# Tuning a nanobody against a Hexamita inflata EF hand protein

The target is an EF hand domain-containing protein from Hexamita inflata.

Target sequence: MKATFTAETLKKYALIYKAIDKTNRGYIDTDQLMEALASLNVKIDRTTVHGIVQLVDEDMNNRMDMGEFVHFLHICQNADPKDVKTVLFYAADYDYTQTVNKSKLQKILVKLGIKMSEEELQGVIESTADNEDGSLSYEMFIALMDELMQK

Starting nanobody, numbered sequentially along the chain: QVQLQESGGGLVQPGGSLRLSCAASGFTFSRRAMSWVRQAPGEGREWVSAILSSGKTTYYADSVKGRFTIARDNVKNTLYLLMDSLKSDDTAVYYCARGIPIFGRPPFLKIWGQGTQVTVSS

In silico complex, binder last:
Amino acid sequence: MKATFTAETLKKYALIYKAIDKTNRGYIDTDQLMEALASLNVKIDRTTVHGIVQLVDEDMNNRMDMGEFVHFLHICQNADPKDVKTVLFYAADYDYTQTVNKSKLQKILVKLGIKMSEEELQGVIESTADNEDGSLSYEMFIALMDELMQK
Amino acid sequence: QVQLQESGGGLVQPGGSLRLSCAASGFTFSRRAMSWVRQAPGEGREWVSAILSSGKTTYYADSVKGRFTIARDNVKNTLYLLMDSLKSDDTAVYYCARGIPIFGRPPFLKIWGQGTQVTVSS
């Protein structure tokens, strides 16, 4: 929901990040993230936190910059952490359009260890994209994840 | 409103040929993968062939490889199936549909035409 990313919400998250990154390194680790979550009264276990971090950590270095932190909190605000497919949707939507285009889908599939050739990926998009710009809505993304993650 | 209309079916002898057409409207045909699916009497639906939007990448079920050719005309918004060397086992109602199977599953084949009957009998 675009309302979940008001200027006020963004400013709040940025201030929390700045308070946690005390030495201004430009990144926080998982311990600092857990501290931030506690200050926000977000009840989420460490294993689940680690799983979501892997989805937003573009560099796979277990260091979270401010953008990744905001993305992480956005996921937590919009998805039950146990609702894996909804978590995946918001993780894929790193620029907050509430849609998943081909590039976003490819990136999240790679993080899931699902390998597709360019032709397979194009076929998936051409079968599932329900928006005029060639992107998937939330509903269509969930339907696709249902098919891909069966068993 | 999305519409798919198949035509070109008929009665043909074994070894004969038919060309099926599917006229599409109500969506951007040139951006969508398309399939042919068939259903024989008393049987479930069987995916037959698919083609990506460019027309360059095609897929066929093993039962029809080498005998059927799928094609599309993105100017006319029309999907084709050229069926050669027809056998009695090809007798079915043939439907066009939007989408392709993914991992052996046809995940989004919700849009079907009324179908066209192909009957192969001696």

All structures and binding outcomes here are computed predictions, not measurements.

## Step 1

Problem: Does changing the binder's Ser53 to Asn and Phe103 to Val enhance binding?

Solution: No, predicted binding falls sharply. In the starting design, Ser53 in CDR2 hydrogen-bonds to target Glu126, and Phe103 in CDR3 rests against target Met116 and Leu148. The variant has no reliable modelled pose. Valine may be too short to reach those greasy side chains, but either change could be responsible.

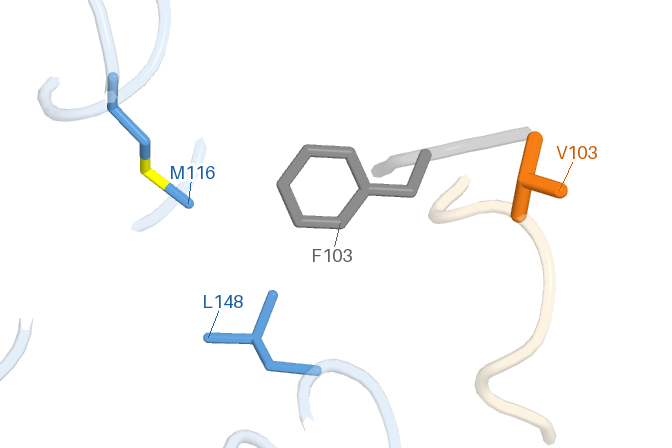
Phe103 to Val is laid onto the earlier pose near target Met116 and Leu148, with the old side chain gray, the new one orange and target residues blue. Throughout, dashed lines are the polar contacts of just the one model drawn; the text counts only contacts that most of the models share.

## Step 2

Problem: Would I regret ordering the binder with Ser53 to Tyr and Phe108 to Trp?

Solution: Probably; predicted binding gets much worse. Phe108 in CDR3 nestles among target Thr128, Met140, Ala143 and Leu144. Both changes add bulk at existing contacts, so crowding is plausible, though the variant cannot be placed well enough to tell.

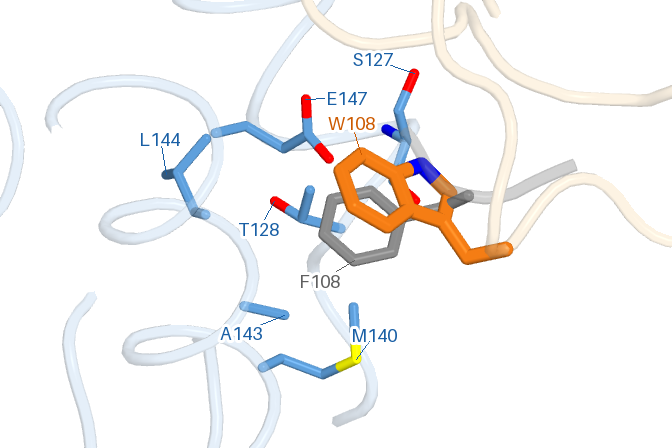
Phe108 to Trp is shown among target Thr128, Met140, Ala143 and Leu144.

## Step 3

Problem: Do Gly99 to Tyr and Arg105 to Asp, both in the binder's CDR3, favour or disfavour binding?

Solution: They strongly disfavour predicted binding. Gly99 only grazes target Ser127, while Arg105 forms a salt bridge with target Glu147 and leans on Gln150. The new pose is uncertain, but aspartate would put a negative charge near that glutamate, possibly turning attraction into repulsion.

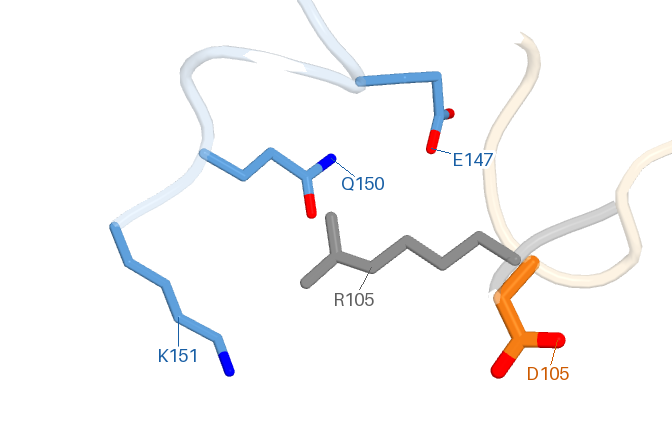
Arg105 to Asp is overlaid on the earlier pose beside target Glu147 and Gln150.

## Step 4

Problem: What's the verdict on Ser53 to Asn with Arg105 to Lys in the binder?

Solution: Unfavourable, with far weaker predicted binding. The original residues engage target Glu126 and Glu147, and no dependable pose shows what replaces those contacts. Keeping position 53 polar and position 105 positive is apparently not enough.

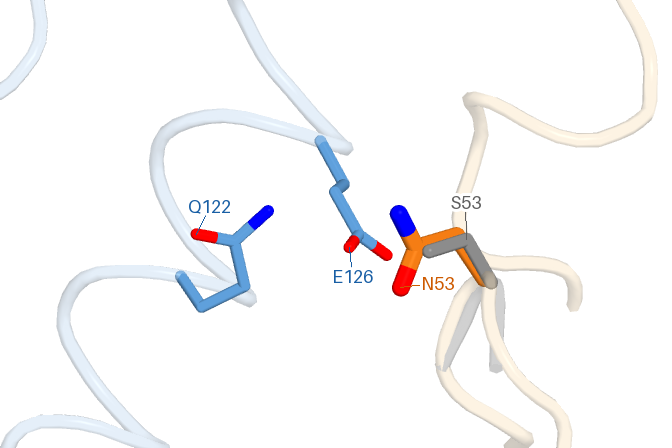
Ser53 to Asn is placed on the earlier pose near target Gln122 and Glu126.

## Step 5

Problem: Could you tell me whether the binder changes Arg32 to Lys and Ser53 to Ala are likely to hurt the interaction?

Solution: No, they are predicted to help greatly. Lys32 in CDR1 keeps arginine's hydrogen bond to the backbone of target Ala129. Ala53 gives up serine's side-chain hydrogen bond to target Glu126, but keeps the backbone one and now packs against that residue.

A small methyl group may fit here better than a hydroxyl, although the contacts do not fully explain the gain and neither change is tested alone. Both carry forward into the working design.

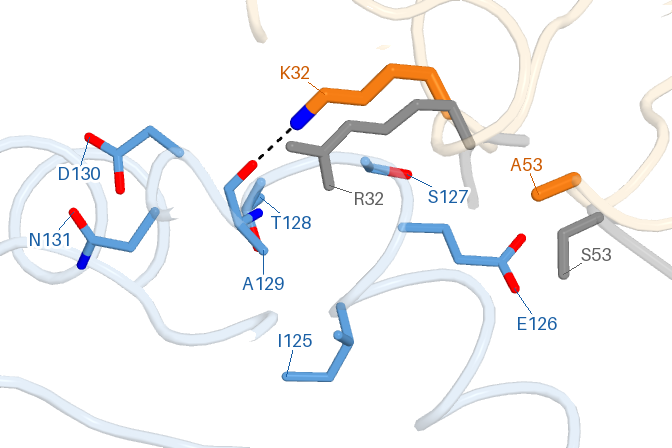
Arg32 to Lys and Ser53 to Ala appear along the target stretch from Ile125 to Asn131.

## Step 6

Problem: What follows from Ile100 to Leu and Arg105 to Lys in the working design?

Solution: Decline, and the predicted drop is large. Leu100 in CDR3 keeps the backbone hydrogen bond to target Ser127 and the contact with Gly123, but loses Val124. Lys105 hydrogen-bonds to target Gln150, abandoning arginine's salt bridge to Glu147 and its hydrogen bond to that residue's backbone.

Packing shifts elsewhere too, with binder Phe108 replacing Leu109 against target Met140. Arginine's broad charged tip may hold target Glu147 in a way lysine cannot.

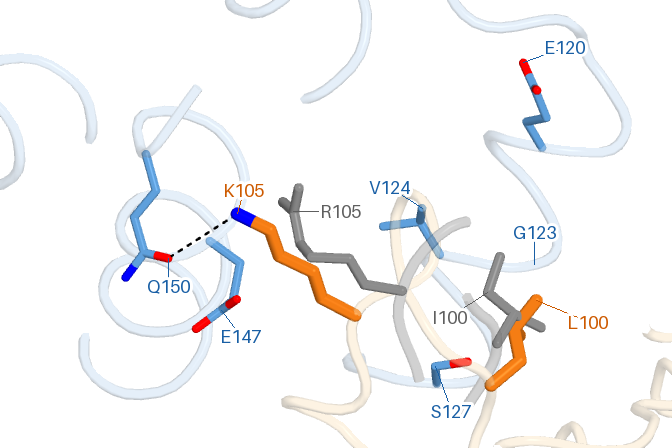
Ile100 to Leu and Arg105 to Lys are drawn with target Gly123, Val124, Ser127, Glu147 and Gln150.

## Step 7

Problem: Does the binder variant with Gly99 to His and Arg105 to Lys enhance binding?

Solution: No, it greatly reduces predicted binding. Histidine adds a ring where glycine skims target Ser127, and lysine replaces the arginine holding target Glu147. Either could unsettle CDR3, but no trustworthy pose emerges to show how.

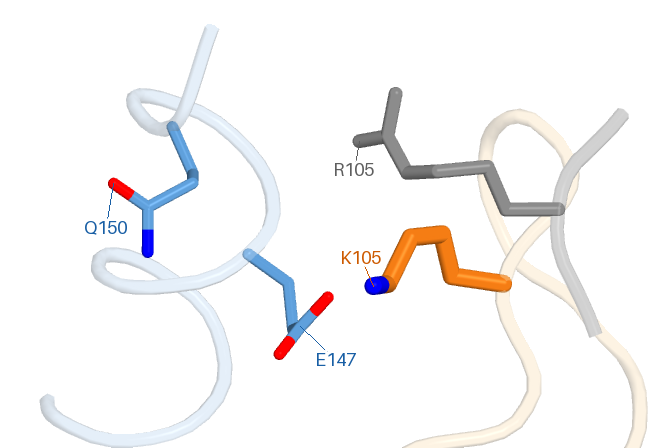
Arg105 to Lys is shown beside target Glu147 and Gln150.

## Step 8

Problem: Is a binder with Lys32 to His and Phe103 to Val something I'd regret ordering?

Solution: Probably; binding is expected to be far worse. Lys32 reaches the backbone of target Ala129, and Phe103 touches target Leu148. Both replacements are shorter and may fall short of these partners, though the variant's placement is unresolved.

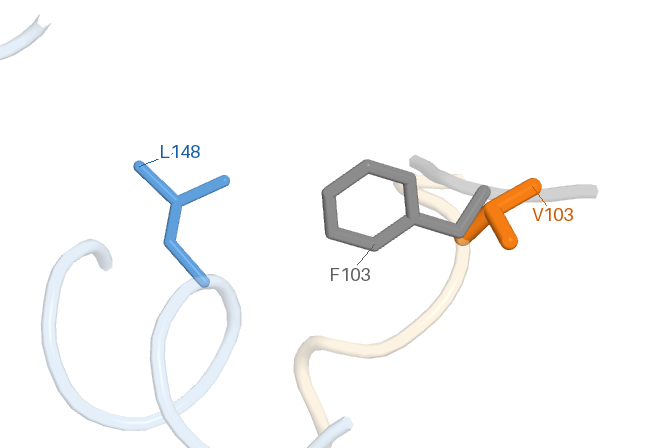
Phe103 to Val is superimposed on the earlier pose next to target Leu148.

## Step 9

Problem: Would you say the binder changes Arg31 to Asn and Leu52 to Gln favour or disfavour binding?

Solution: They heavily disfavour it in the prediction. Arg31 in CDR1 hydrogen-bonds to the backbone of target Glu132, and Leu52 in CDR2 lies against target Gln122. Asparagine sacrifices reach and glutamine sacrifices nonpolar surface, but without a credible pose these remain possible causes only.

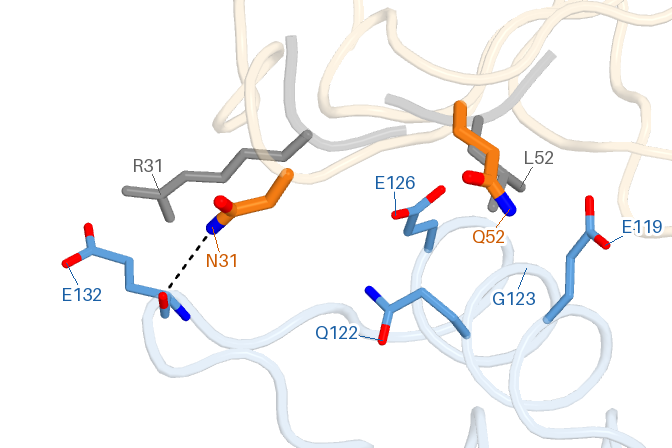
Leu52 to Gln and Arg31 to Asn appear with target Gln122, Glu126 and Glu132.

## Step 10

Problem: What's the verdict on the binder's Ala33 to Gly and Phe108 to His?

Solution: Unfavourable, with much weaker modelled binding. Ala33 in CDR1 sits against target Glu126, their backbones hydrogen-bonded, while Phe108 contacts target Thr128, Ala143, Leu144 and Glu147. The variant finds no clear pose. Glycine may loosen CDR1, and polar histidine may suit the largely nonpolar patch poorly.

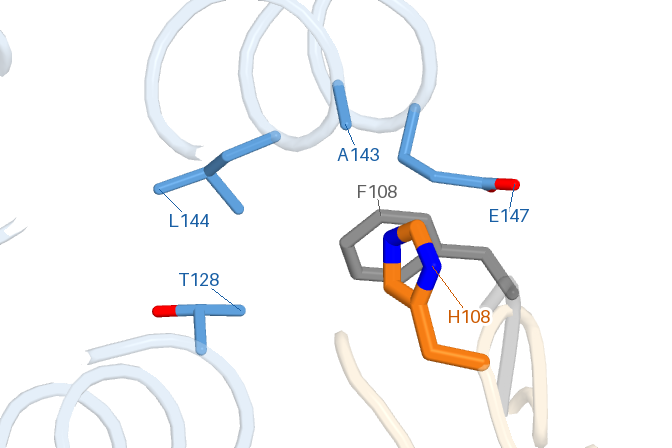
Phe108 to His is shown among target Thr128, Ala143, Leu144 and Glu147.

## Step 11

Problem: Could you let me know whether Ile102 to Tyr and Leu109 to His, in the binder's CDR3, are likely to hurt?

Solution: Yes, they are predicted to hurt badly. Ile102 meets target Glu147 and Leu148, and Leu109 meets target Met140. Rigid rings bearing polar groups may fit worse than these aliphatic side chains, though the new arrangement is too uncertain to confirm it.

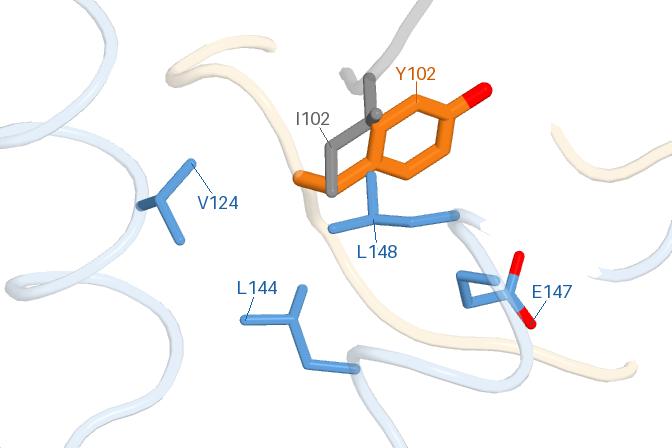
Ile102 to Tyr is drawn near target Val124, Leu144, Glu147 and Leu148.

## Step 12

Problem: Which verdict describes the effect of Tyr59 to Met and Ile100 to Leu in the binder?

Solution: Decline, with predicted binding far weaker. Tyr59 in CDR2 only brushes target Glu119 and Glu120, whereas Ile100 presses on target Gly123 and Val124. No firm pose results. Leu100 also features in the loss at step 6, hinting that isoleucine's branching matters, but it has a companion change each time.

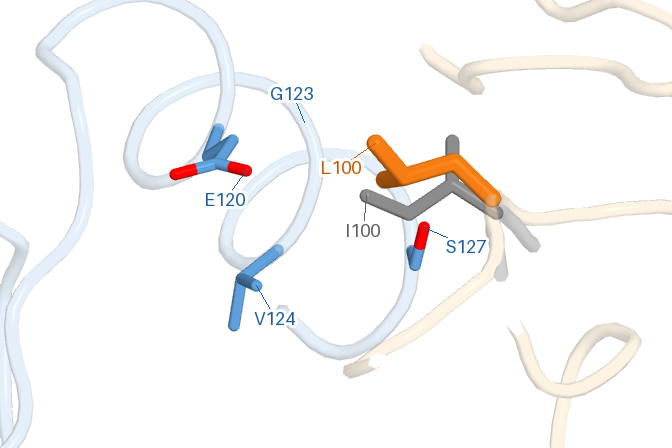
Ile100 to Leu appears beside target Gly123, Val124 and Ser127.

## Step 13

Problem: Do Ile102 to Leu and Phe103 to Gly enhance the binder's hold on the target?

Solution: No, computed binding drops steeply. Leu102 retains the contacts with target Glu147 and Leu148, but Gly103 loses phenylalanine's contact with Leu148 and finds no lasting substitute. Binder Arg105 also lets go of target Glu147, and binder Ala53 stops packing against target Glu126. Glycine's flexibility may disturb more than its own position.

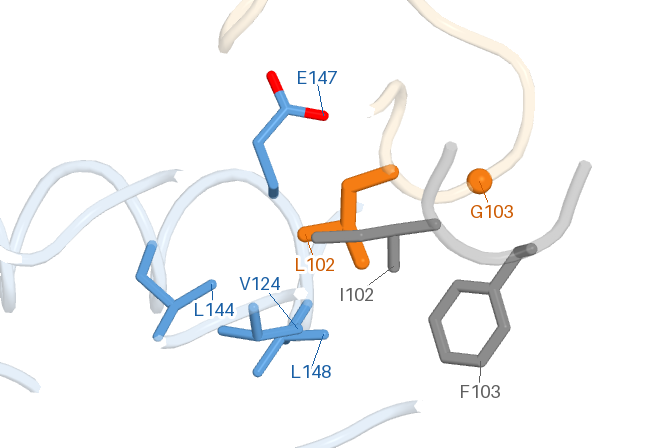
Ile102 to Leu and Phe103 to Gly are shown with target Val124, Leu144, Glu147 and Leu148.

## Step 14

Problem: Would I regret ordering Phe103 to Arg with Pro107 to Ser in the binder's CDR3?

Solution: No, predicted binding improves. Where phenylalanine touches target Leu148, Arg103 instead lies along target Glu120, forms a salt bridge with it and hydrogen-bonds to the backbone of target Lys115. Ser107 adds a hydrogen bond to target Glu147, where proline has no consistent contact. Binder Phe108 takes over target Met140 from Leu109, and binder Ile102 leaves target Leu148.

A positive charge and a hydroxyl plausibly complement these glutamates, though their contributions cannot be separated. Both changes join the working design.

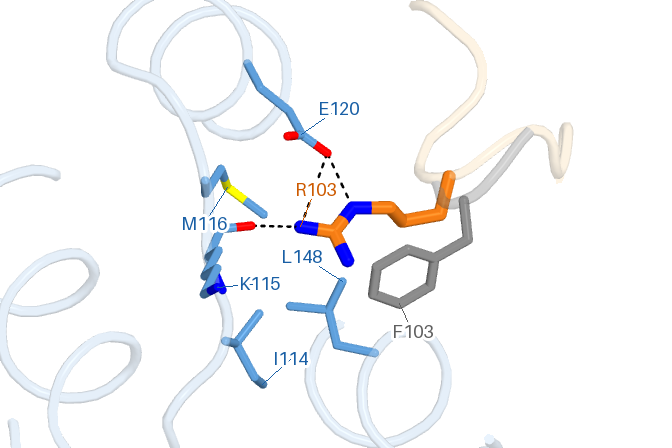
Phe103 to Arg is drawn with target Lys115, Met116, Glu120 and Leu148.

## Step 15

Problem: Do Arg105 to Lys and Phe108 to Asn favour or disfavour binding by the working design?

Solution: They strongly disfavour modelled binding. Lys105 loses the salt bridge to target Glu147 and merely skirts Gln150. Asn108 keeps target Glu147 but loses Thr128, Met140, Ala143 and Leu144, suggesting that a small amide cannot cover this patch. Binder Arg103 also loses its bonds to target Lys115 and Glu120.

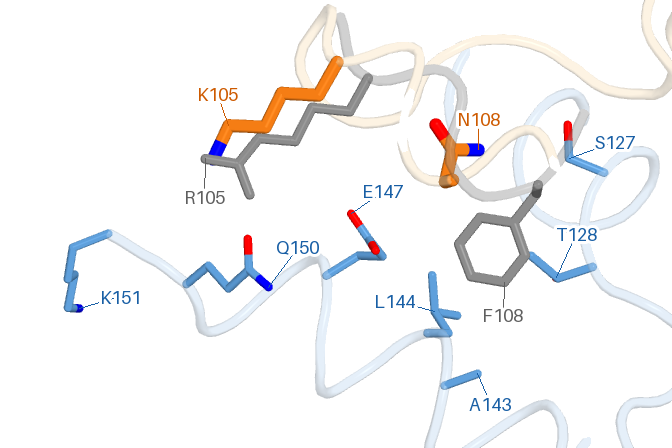
Phe108 to Asn and Arg105 to Lys appear near target Thr128, Ala143, Leu144, Glu147 and Gln150.

## Step 16

Problem: What's the verdict on Ile102 to Leu plus Arg105 to Asp in the binder?

Solution: Unfavourable, with far weaker binding expected. Position 102 shifts from target Val124 and Leu144 to Glu147 and Leu148. Asp105 forfeits the salt bridge to target Glu147 and hardly reaches Lys151. Binder Ile100 slips off target Gly123, and binder Arg103 again loses its polar bonds, suggesting a disturbance across CDR3.

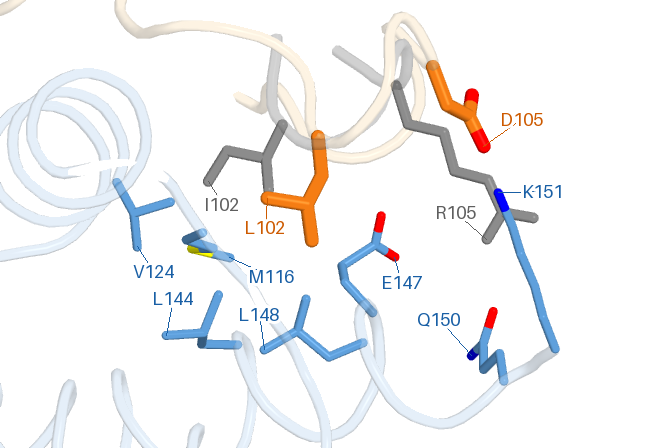
Ile102 to Leu and Arg105 to Asp are shown with target Val124, Leu144, Glu147, Leu148 and Lys151.

## Step 17

Problem: Would you mind telling me whether the binder changes Gly99 to Ile and Arg105 to Glu are likely to hurt?

Solution: Yes, the predicted interaction suffers greatly. Isoleucine may crowd the spot where glycine lightly meets target Ser127, and glutamate may repel arginine's partner, target Glu147. No convincing pose is available to check either idea.

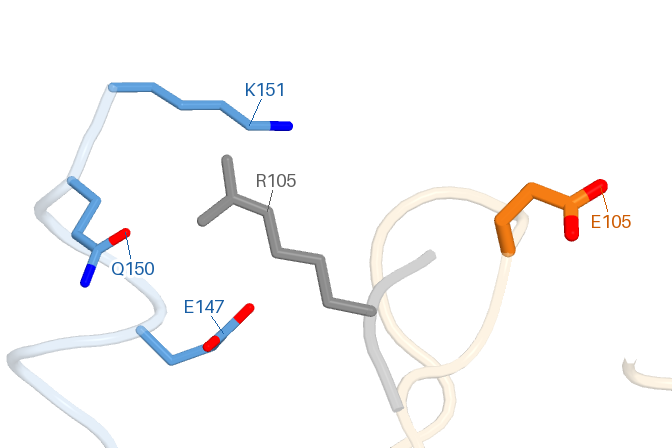
Arg105 to Glu is laid onto the earlier pose near target Glu147, Gln150 and Lys151.

## What this target wants from a binder

The best design comes from step 14 and combines Arg32 to Lys, Ser53 to Ala, Phe103 to Arg and Pro107 to Ser. It is predicted to bind far better than the start, with a confidently modelled interface.

Final sequence: QVQLQESGGGLVQPGGSLRLSCAASGFTFSRKAMSWVRQAPGEGREWVSAILASGKTTYYADSVKGRFTIARDNVKNTLYLLMDSLKSDDTAVYYCARGIPIRGRPSFLKIWGQGTQVTVSS

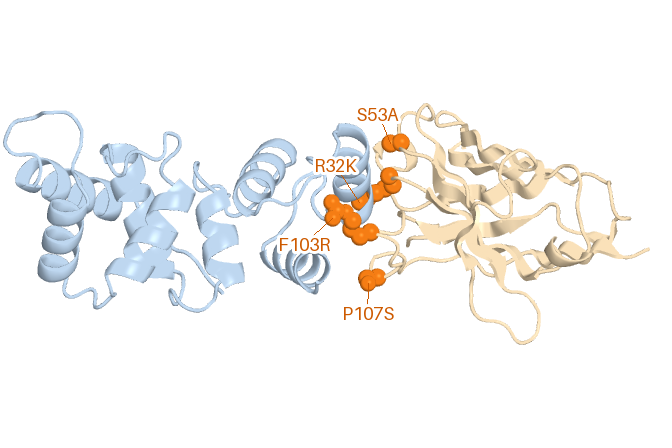
The final complex shows the target in pale blue and the binder in pale orange, with side chains that differ from the start as orange spheres.

The predictions favour a CDR3 that sets nonpolar side chains against the target's helices: Ile100 on Gly123, Ile102 on Val124 and Leu144, and Phe108 on the patch around Met140 and Ala143. They also favour partners for the target's glutamates, with binder Arg103 at Glu120, and binder Arg105 and Ser107 at Glu147.

In the other binder loops, the favoured design uses long, basic Arg31 and Lys32 to reach the target backbone at Glu132 and Ala129, Leu52 to cover target Gln122, and a small Ala53 against target Glu126.

Because every change comes paired with another, warnings about single positions are inferences. Still, the predictions argue against replacing binder Arg105 with an acid or even lysine, enlarging Gly99, putting Asn or Tyr at 53, shrinking 103 to Val or Gly, swapping Ile100 or Ile102 for leucine, or trading Phe108 for something bulkier or more polar.